Designing a nanobody against a bacterial XRE family transcriptional regulator

A tryptophan is the most distinctive residue of this site on the target, a bacterial XRE family transcriptional regulator. It sits on a helix among isoleucines and lysines. All structures and binding effects described here are computed, and none has been measured.

Target sequence: MSVSYKKLWIHLIEKNMKRTDLIKLTGITSNTLANMGKDEYISMKNLERICKAMNLTPSDILEFVED

Starting nanobody, numbered sequentially rather than by an antibody scheme: QVQLQESGGGLVMTGGSLRLSCAVSGRTESIEILAWFRQAPGKEREFVSGMFQSDGRTYSADSVKDRFTISRDKTKNTVYLQMNSLKPEDTAVYYCAAYAYDEGGTLPIGDDPDYWGQGTQVTVSS

Computed backbone of the complex, before any changes:
Amino acid sequence: MSVSYKKLWIHLIEKNMKRTDLIKLTGITSNTLANMGKDEYISMKNLERICKAMNLTPSDILEFVED
Amino acid sequence: QVQLQESGGGLVMTGGSLRLSCAVSGRTESIEILAWFRQAPGKEREFVSGMFQSDGRTYSADSVKDRFTISRDKTKNTVYLQMNSLKPEDTAVYYCAAYAYDEGGTLPIGDDPDYWGQGTQVTVSS
């Protein structure tokens, strides 16, 4: 069981939001975003930052996948 | 590297249909997303439709999701954009684009596509 952030990626593409805009908007670090690009877990605090800044729920951002 | 070649553009009447093709060649193993963008005269390039290669999941911009469908032929390494019920506002250069994992296995969330095709013109006349 692992995590996928494909849903967040879709939101960014649809909004034409760049990496720097996302970091500025949410307050997460570049390292956190890079870890998400590797499908690694993030802290619940960072998840909260993204949800609050983008007006999204956790299920809009991540999903758990097998393998 | 990766090369993307669009085809299938042309002139079509309002209400008509076209199917665009994007042939993908080169080192394709790292590609996770294949997508279509378009740029109308005087406007910024905008997202149209995309597909994840790992699971086939698709997504499209709200303005086109009822009319355009992205699909893939795995045997030909080709992705298609079926455009139905075309309108004059769909007139644009359509680009195929790809997002790839980097050497460390990271998909760069929030970055621009890594590869672009040369584009194919679609013109919808009334």

Initially, the nanobody's Ile33, Phe52, Tyr99, Leu107 and Ile109 pack around that tryptophan, the target's Trp9, while salt bridges reach the target's Lys6, Lys18 and Glu63. Each variant is a set of nanobody substitutions in the parent sequence, meaning the best design so far.

Variant 1. On this prediction, glycine in place of Ile33 (CDR1) and histidine in place of Asp55 (CDR2) would make binding much weaker. No reliable pose emerges. Glycine has no side chain to cover the target's Trp9, and a mostly neutral histidine is a poor salt-bridge partner for its Lys6, so either could be responsible.

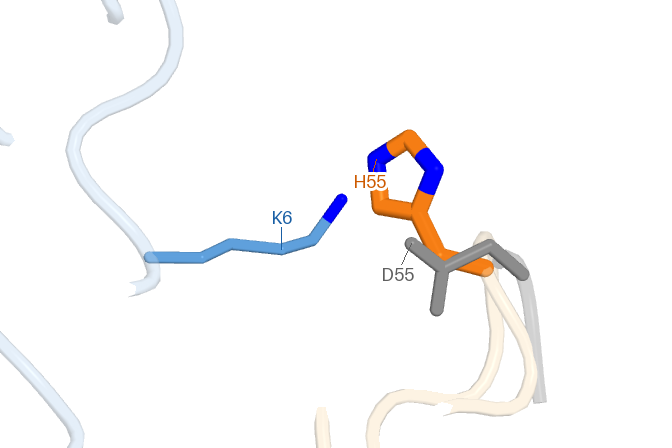
Histidine in place of Asp55 near the target's Lys6, overlaid on the parent pose, with the old side chain gray, the new one orange and target residues blue. The close-ups each come from a single predicted structure, whose polar contacts are dashed; the discussion ignores those that don't recur across predictions.

Variant 2. Modeled here are glycine in place of Phe52 (CDR2), arginine in place of Tyr99 and glutamate in place of Asp112 (both CDR3), which appear to impair binding severely. The nanobody finds no dependable position. The lost rings covered the target's Lys6, Trp9, Ile10 and Ile13, so stripping that largely hydrophobic contact probably matters more than lengthening the acid that paired with its Lys18.

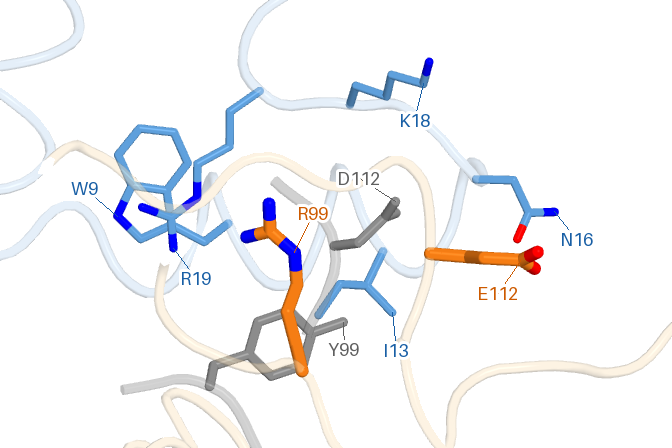
Arginine in place of Tyr99 and glutamate in place of Asp112, with the target's Trp9, Ile13 and Lys18.

Variant 3. In simulations, the variant with aspartate in place of Arg57 (CDR2), glutamine in place of Gly110 (CDR3) and glutamate in place of Asp112 is predicted to bind far less favorably than the parent. Its placement is unresolved. Aspartate may repel the target's Glu63, formerly a salt-bridge partner, and glutamine may disturb the backbone hydrogen bond to its Arg19.

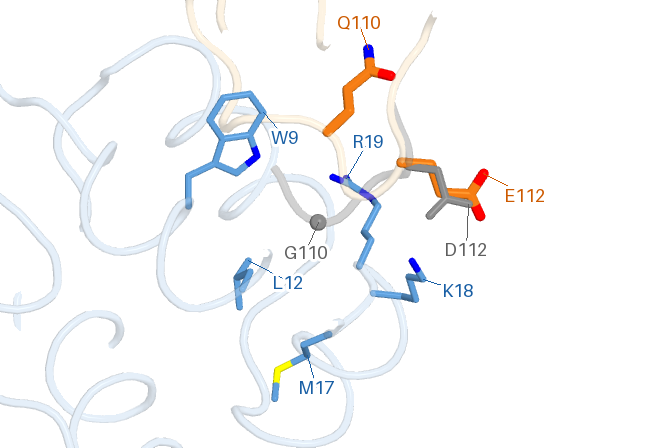
Glutamine in place of Gly110 and glutamate in place of Asp112, overlaid on the parent pose near the target's Lys18 and Arg19.

Variant 4. With lysine in place of Arg57 and, in CDR3, lysine in place of Pro108 and valine in place of Ile109, the model looks like a better binder. Lys57 keeps the bridge to the target's Glu63, and Lys108 only brushes its Arg19. Ile109 lay against the target's Trp9, Leu33, Met36 and Gly37, whereas Val109 meets Trp9, Leu12 and Ile13. The smaller side chain may fit that hydrophobic patch better, although no substitution is isolated. This becomes the parent sequence.

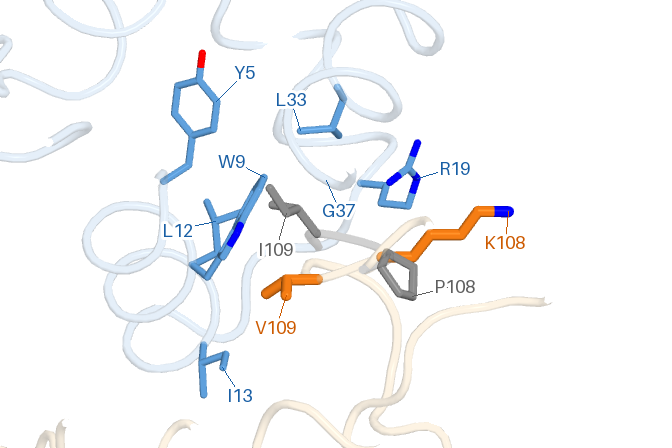
Valine in place of Ile109 and lysine in place of Pro108, with the target's Trp9, Leu12, Ile13 and Arg19.

Variant 5. Aspartate in place of Glu32 (CDR1), isoleucine in place of Tyr99 and serine in place of Thr106 (CDR3) yield a binder predicted to grip much less firmly. In a shifted pose, Asp32 pairs with the target's Arg19 and Ile99 still meets its Ile13. However, Ser106 keeps little of threonine's contact with the target's Ala34, Gly37 and Lys38, and Val109 leaves its Trp9. The new salt bridge apparently cannot compensate.

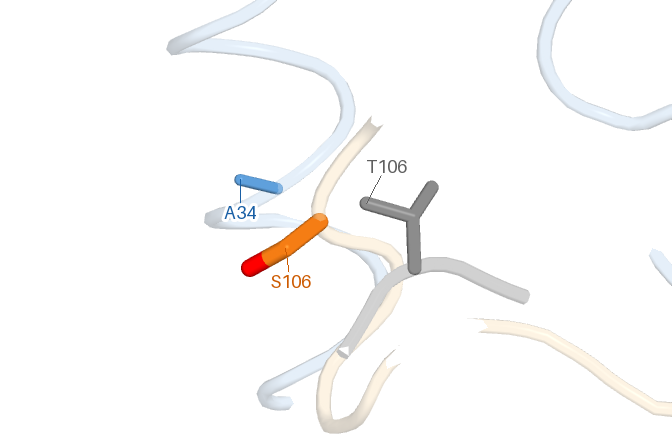
Serine in place of Thr106 beside the target's Ala34, with the parent overlaid on the new pose.

Variant 6. Relative to the parent, aspartate in place of Gly105 (CDR3), glutamine in place of Leu107 and tyrosine in place of Gly110 weaken the computed association. The pose moves, and Asp105 finds no steady partner. Tyr110 rests against the target's Arg19, but the backbone hydrogen bonds to its Arg19 and Gly37 disappear, as does Thr106's packing. The loop's backbone fit may be worth more than added bulk.

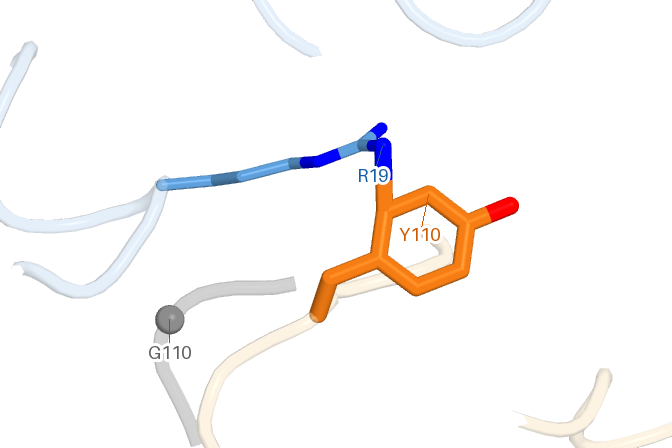
Tyrosine in place of Gly110 beside the target's Arg19, with the parent overlaid on the new pose.

Variant 7. Arginine in place of Tyr59 (CDR2), tryptophan in place of Tyr99 and serine in place of Leu107 would make predicted binding much weaker. No convincing complex forms. The original residues packed against the target's Ile10, Ile13 and Gly37, respectively, and a charge, a larger ring or a small polar group could each spoil that fit.

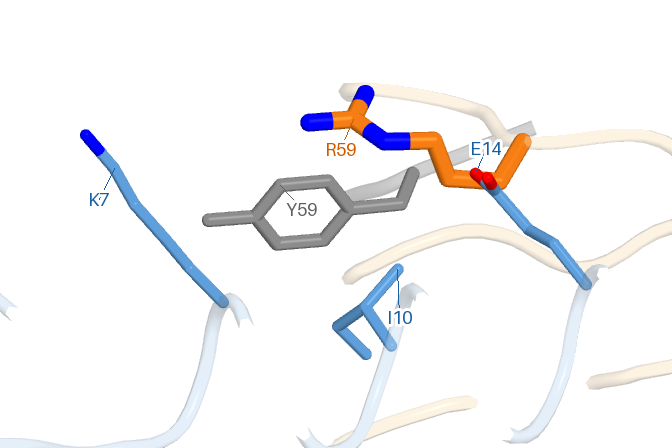
Arginine in place of Tyr59, with the target's Lys7, Ile10 and Glu14.

Variant 8. This model has serine in place of Thr106 and glycine in place of Asp111 (CDR3), and they appear to enhance binding. Ser106 keeps threonine's packing and adds a hydrogen bond to the backbone of the target's Ala34. Gly111 trades aspartate's contact with the target's Arg19 for a backbone hydrogen bond with its Met17, while Val109's backbone now bonds to Arg19. Smaller residues may let the loop settle closer. Serine also appeared in variant 5, so context evidently matters. Both substitutions enter the parent sequence.

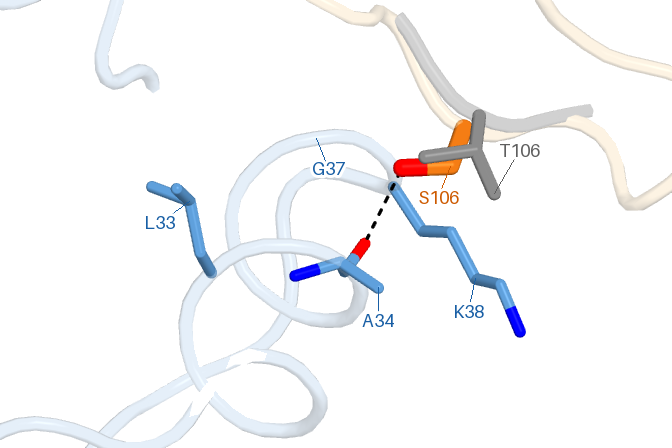
Serine in place of Thr106, with the target's Ala34, Gly37 and Lys38.

Variant 9. With leucine in place of Tyr99 and arginine in place of Ser106, the nanobody is computed to bind far less favorably. Leu99 still reaches the target's Ile13, but Arg106 only grazes its Ala34, losing serine's hydrogen bond. Backbone bonds to the target's Gly37 and Arg19 also go, suggesting that arginine may be too long for this spot.

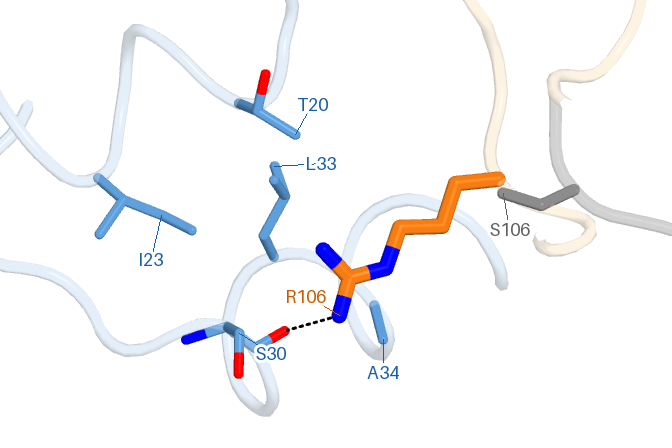
Arginine in place of Ser106 near the target's Leu33 and Ala34, with the parent overlaid on the new pose.

Variant 10. Phenylalanine in place of Tyr101, glycine in place of Leu107 and glutamate in place of Asp114, all in CDR3, look in the model like a change for the worse. The pose shifts, and none of the new residues holds a steady contact. Leucine's packing and backbone bond at the target's Gly37 vanish along with Ser106's bond to its Ala34, perhaps because glycine loosens the loop.

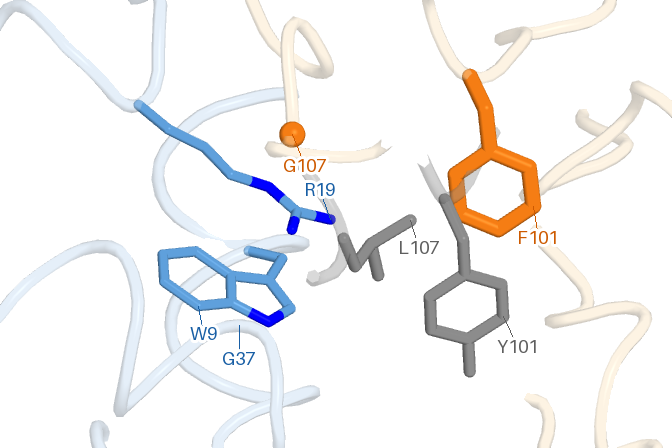
Glycine in place of Leu107 and phenylalanine in place of Tyr101, with the target's Trp9, Arg19 and Gly37.

Variant 11. Valine in place of Tyr99 and tyrosine in place of Glu103 (CDR3) give a much looser predicted grip. Valine hardly reaches the target's Ile13, and Ser106 loses its hydrogen bond. Position 103 has no steady contact before or after, which points tentatively to the missing ring at 99.

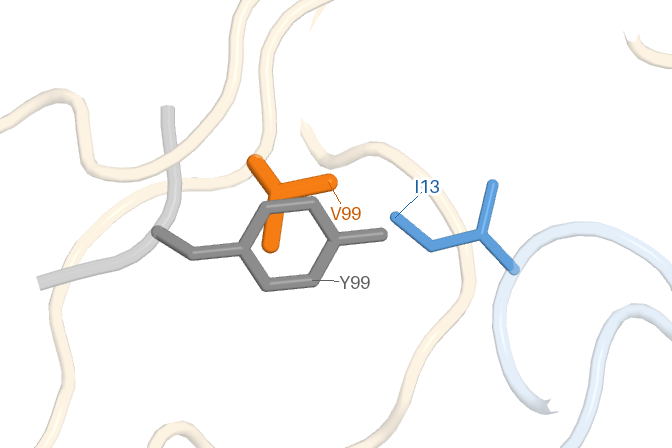
Valine in place of Tyr99 beside the target's Ile13.

Variant 12. Leucine in place of Asp102 (CDR3) and glutamate in place of Asp114 greatly weaken the modeled association. Neither aspartate had a steady target contact, and Leu102 merely brushes the target's Arg19. Yet Ser106 loses its bond to the target's Ala34 and Val109 leaves its Ile13, so an indirect effect on loop shape is plausible.

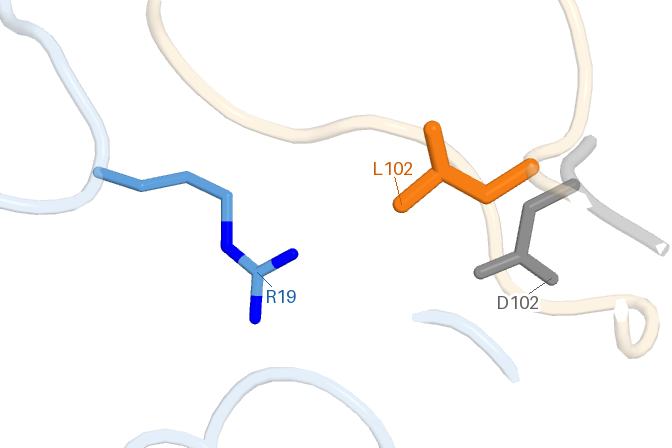
Leucine in place of Asp102 near the target's Arg19.

Variant 13. By this prediction, phenylalanine in place of Tyr101, leucine in place of Asp102 and glycine in place of Leu107 would make binding weaker. Phe101 and Leu102 have no lasting target contact. As in variant 10, the hold on the target's Gly37 and Ser106's hydrogen bond are lost, and extra packing by the nanobody's Phe47 and Tyr59 apparently falls short of replacing them.

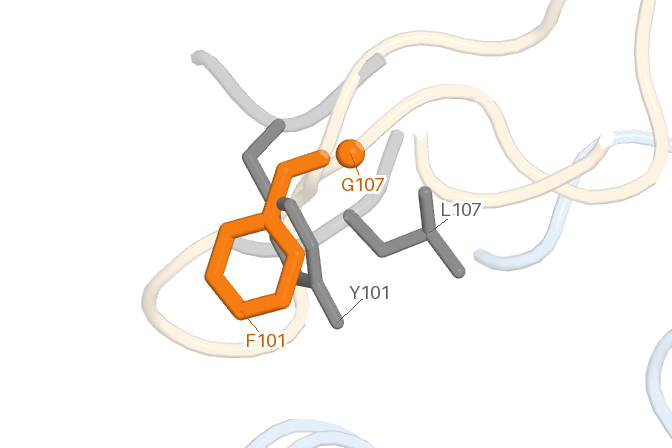
Glycine in place of Leu107 and phenylalanine in place of Tyr101, with the parent overlaid on the new pose and no target residue close enough to draw.

Variant 14. Phenylalanine in place of Tyr101, tyrosine in place of Glu103 and isoleucine in place of Pro113 (CDR3) appear to leave modeled binding about the same. In a shifted pose, Phe101 packs against the target's Arg19 and Tyr103 against its Gly37, while Ile113, like proline, has no steady contact. These gains may offset Ser106's lost hydrogen bond. The parent sequence stays.

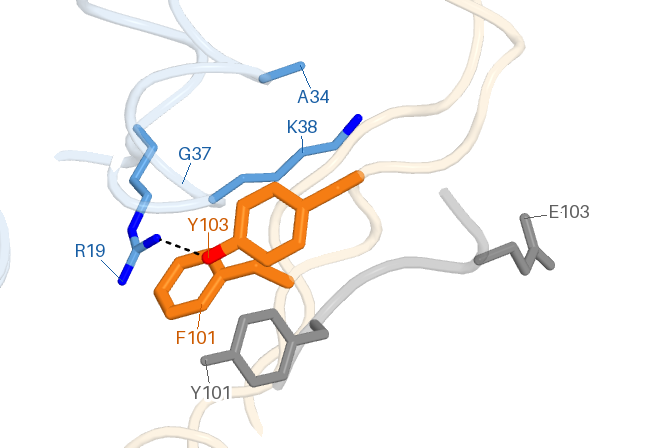
Tyrosine in place of Glu103 and phenylalanine in place of Tyr101 near the target's Arg19 and Gly37, with the parent overlaid on the new pose.

Variant 15. The variant with phenylalanine in place of Tyr101 and glutamate in place of Asp114 is predicted to bind less favorably than the parent. Either ring only skims the target's Gly37, and neither acid has a steady partner. Gly110's backbone bond to the target's Arg19 is lost, although the local contacts do not explain why.

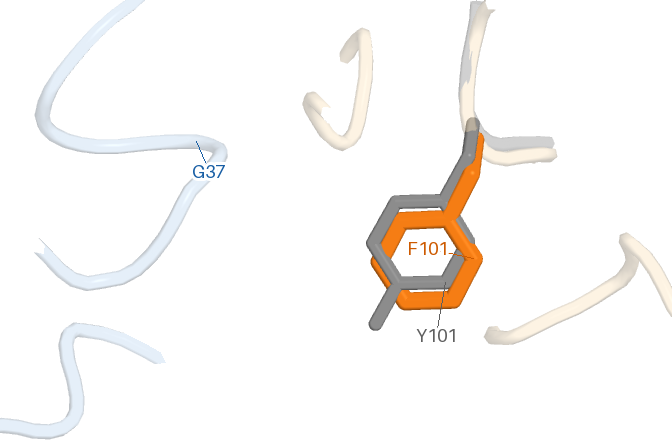
Phenylalanine in place of Tyr101 near the target's Gly37.

Variant 16. The model with phenylalanine in place of Tyr101, leucine in place of Asp102 and tyrosine in place of Glu103 looks like a worse binder. These more hydrophobic residues find no steady target contact. The pose moves, and losing Lys57's bridge to the target's Glu63 and Ser106's hydrogen bond probably contributes.

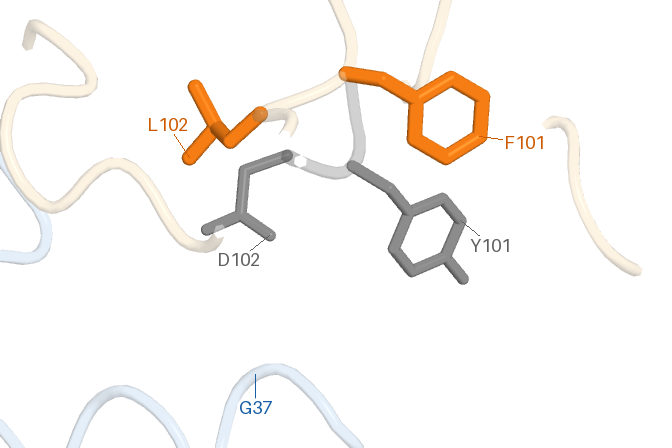
Leucine in place of Asp102 and phenylalanine in place of Tyr101 near the target's Gly37.

Variant 17. Threonine in place of Asp55, isoleucine in place of Ser106 and arginine in place of Leu107 yield a binder expected to grip far less firmly. No trustworthy pose results. Threonine lacks the charge that paired with the target's Lys6, isoleucine lacks the hydroxyl for its Ala34, and arginine brings positive charge near its Lys38. Any of these could contribute.

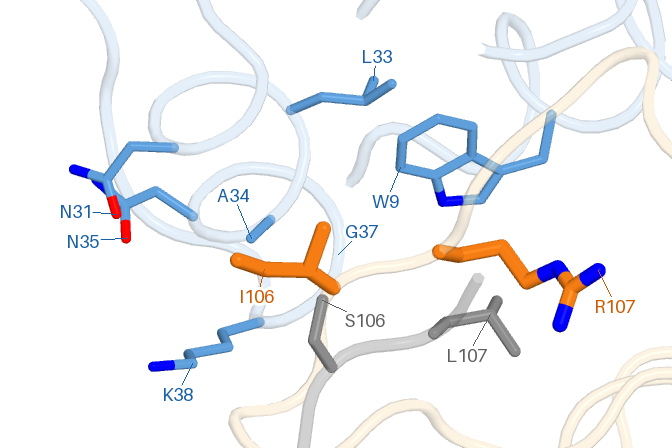
Isoleucine in place of Ser106 and arginine in place of Leu107, overlaid on the parent pose near the target's Ala34, Gly37 and Lys38.

Variant 18. Tyrosine in place of Phe52, alanine in place of Lys57 and methionine in place of Tyr99 sharply weaken the predicted association. The complex has no well-defined arrangement. Likely costs include the lost bridge to the target's Glu63, the missing ring over its Ile13 and a new hydroxyl on the ring that covered its Lys6 and Ile10.

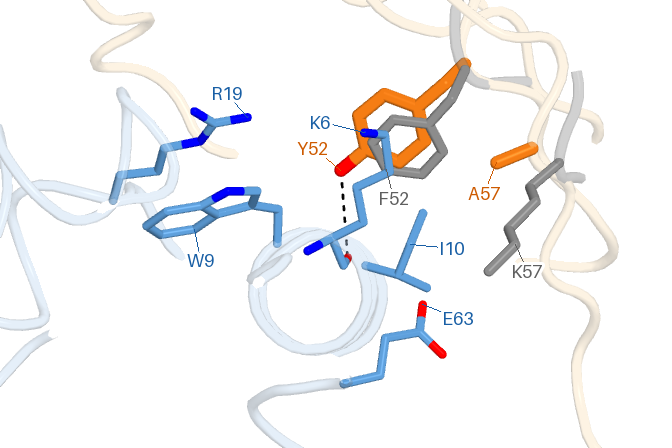
Tyrosine in place of Phe52 and alanine in place of Lys57, with the target's Lys6, Ile10 and Glu63.

The best design overall is variant 8, which carries Lys57, Ser106, Lys108, Val109 and Gly111. It is predicted to bind far better than the starting nanobody, with moderate confidence in the modeled interface.

Final sequence: QVQLQESGGGLVMTGGSLRLSCAVSGRTESIEILAWFRQAPGKEREFVSGMFQSDGKTYSADSVKDRFTISRDKTKNTVYLQMNSLKPEDTAVYYCAAYAYDEGGSLKVGGDPDYWGQGTQVTVSS

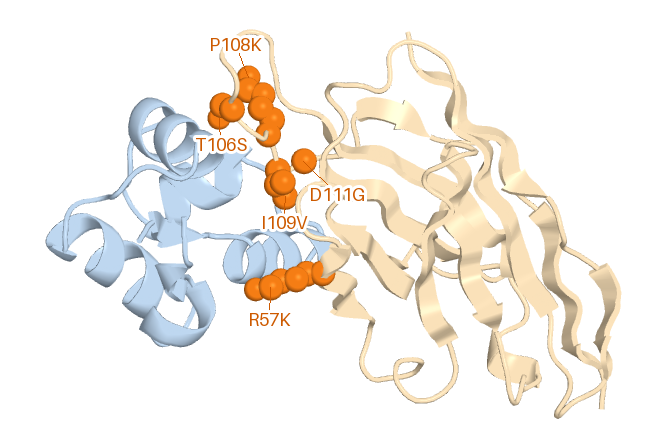
The whole final complex, with the target pale blue, the nanobody pale orange and side chains that differ from the start as orange spheres.

For this target, the predictions favor hydrophobic cover along the tryptophan's helix. The nanobody's Val109 meets the target's Trp9, Leu12 and Ile13, and its framework Phe37 and Phe47, together with Phe52, Tyr59 and Tyr99, supply rings over the target's Ile10 and Ile13. Around that patch, they favor complementary charges: acids at nanobody positions 55 and 112 for the target's Lys6 and Lys18, and a base at 57 for its Glu63.

They also favor a close-fitting CDR3, with Ser106 and Leu107 at the target's Ala34 and Gly37, and glycines at 110 and 111 bonding to the backbone of its Arg19 and Met17. The changes to avoid appear to be bulk at 106 or 110, loss of the salt bridges, and replacement of Tyr99 or Leu107, though each was tried only alongside other substitutions. Making positions 101 to 103 more hydrophobic brings no predicted gain.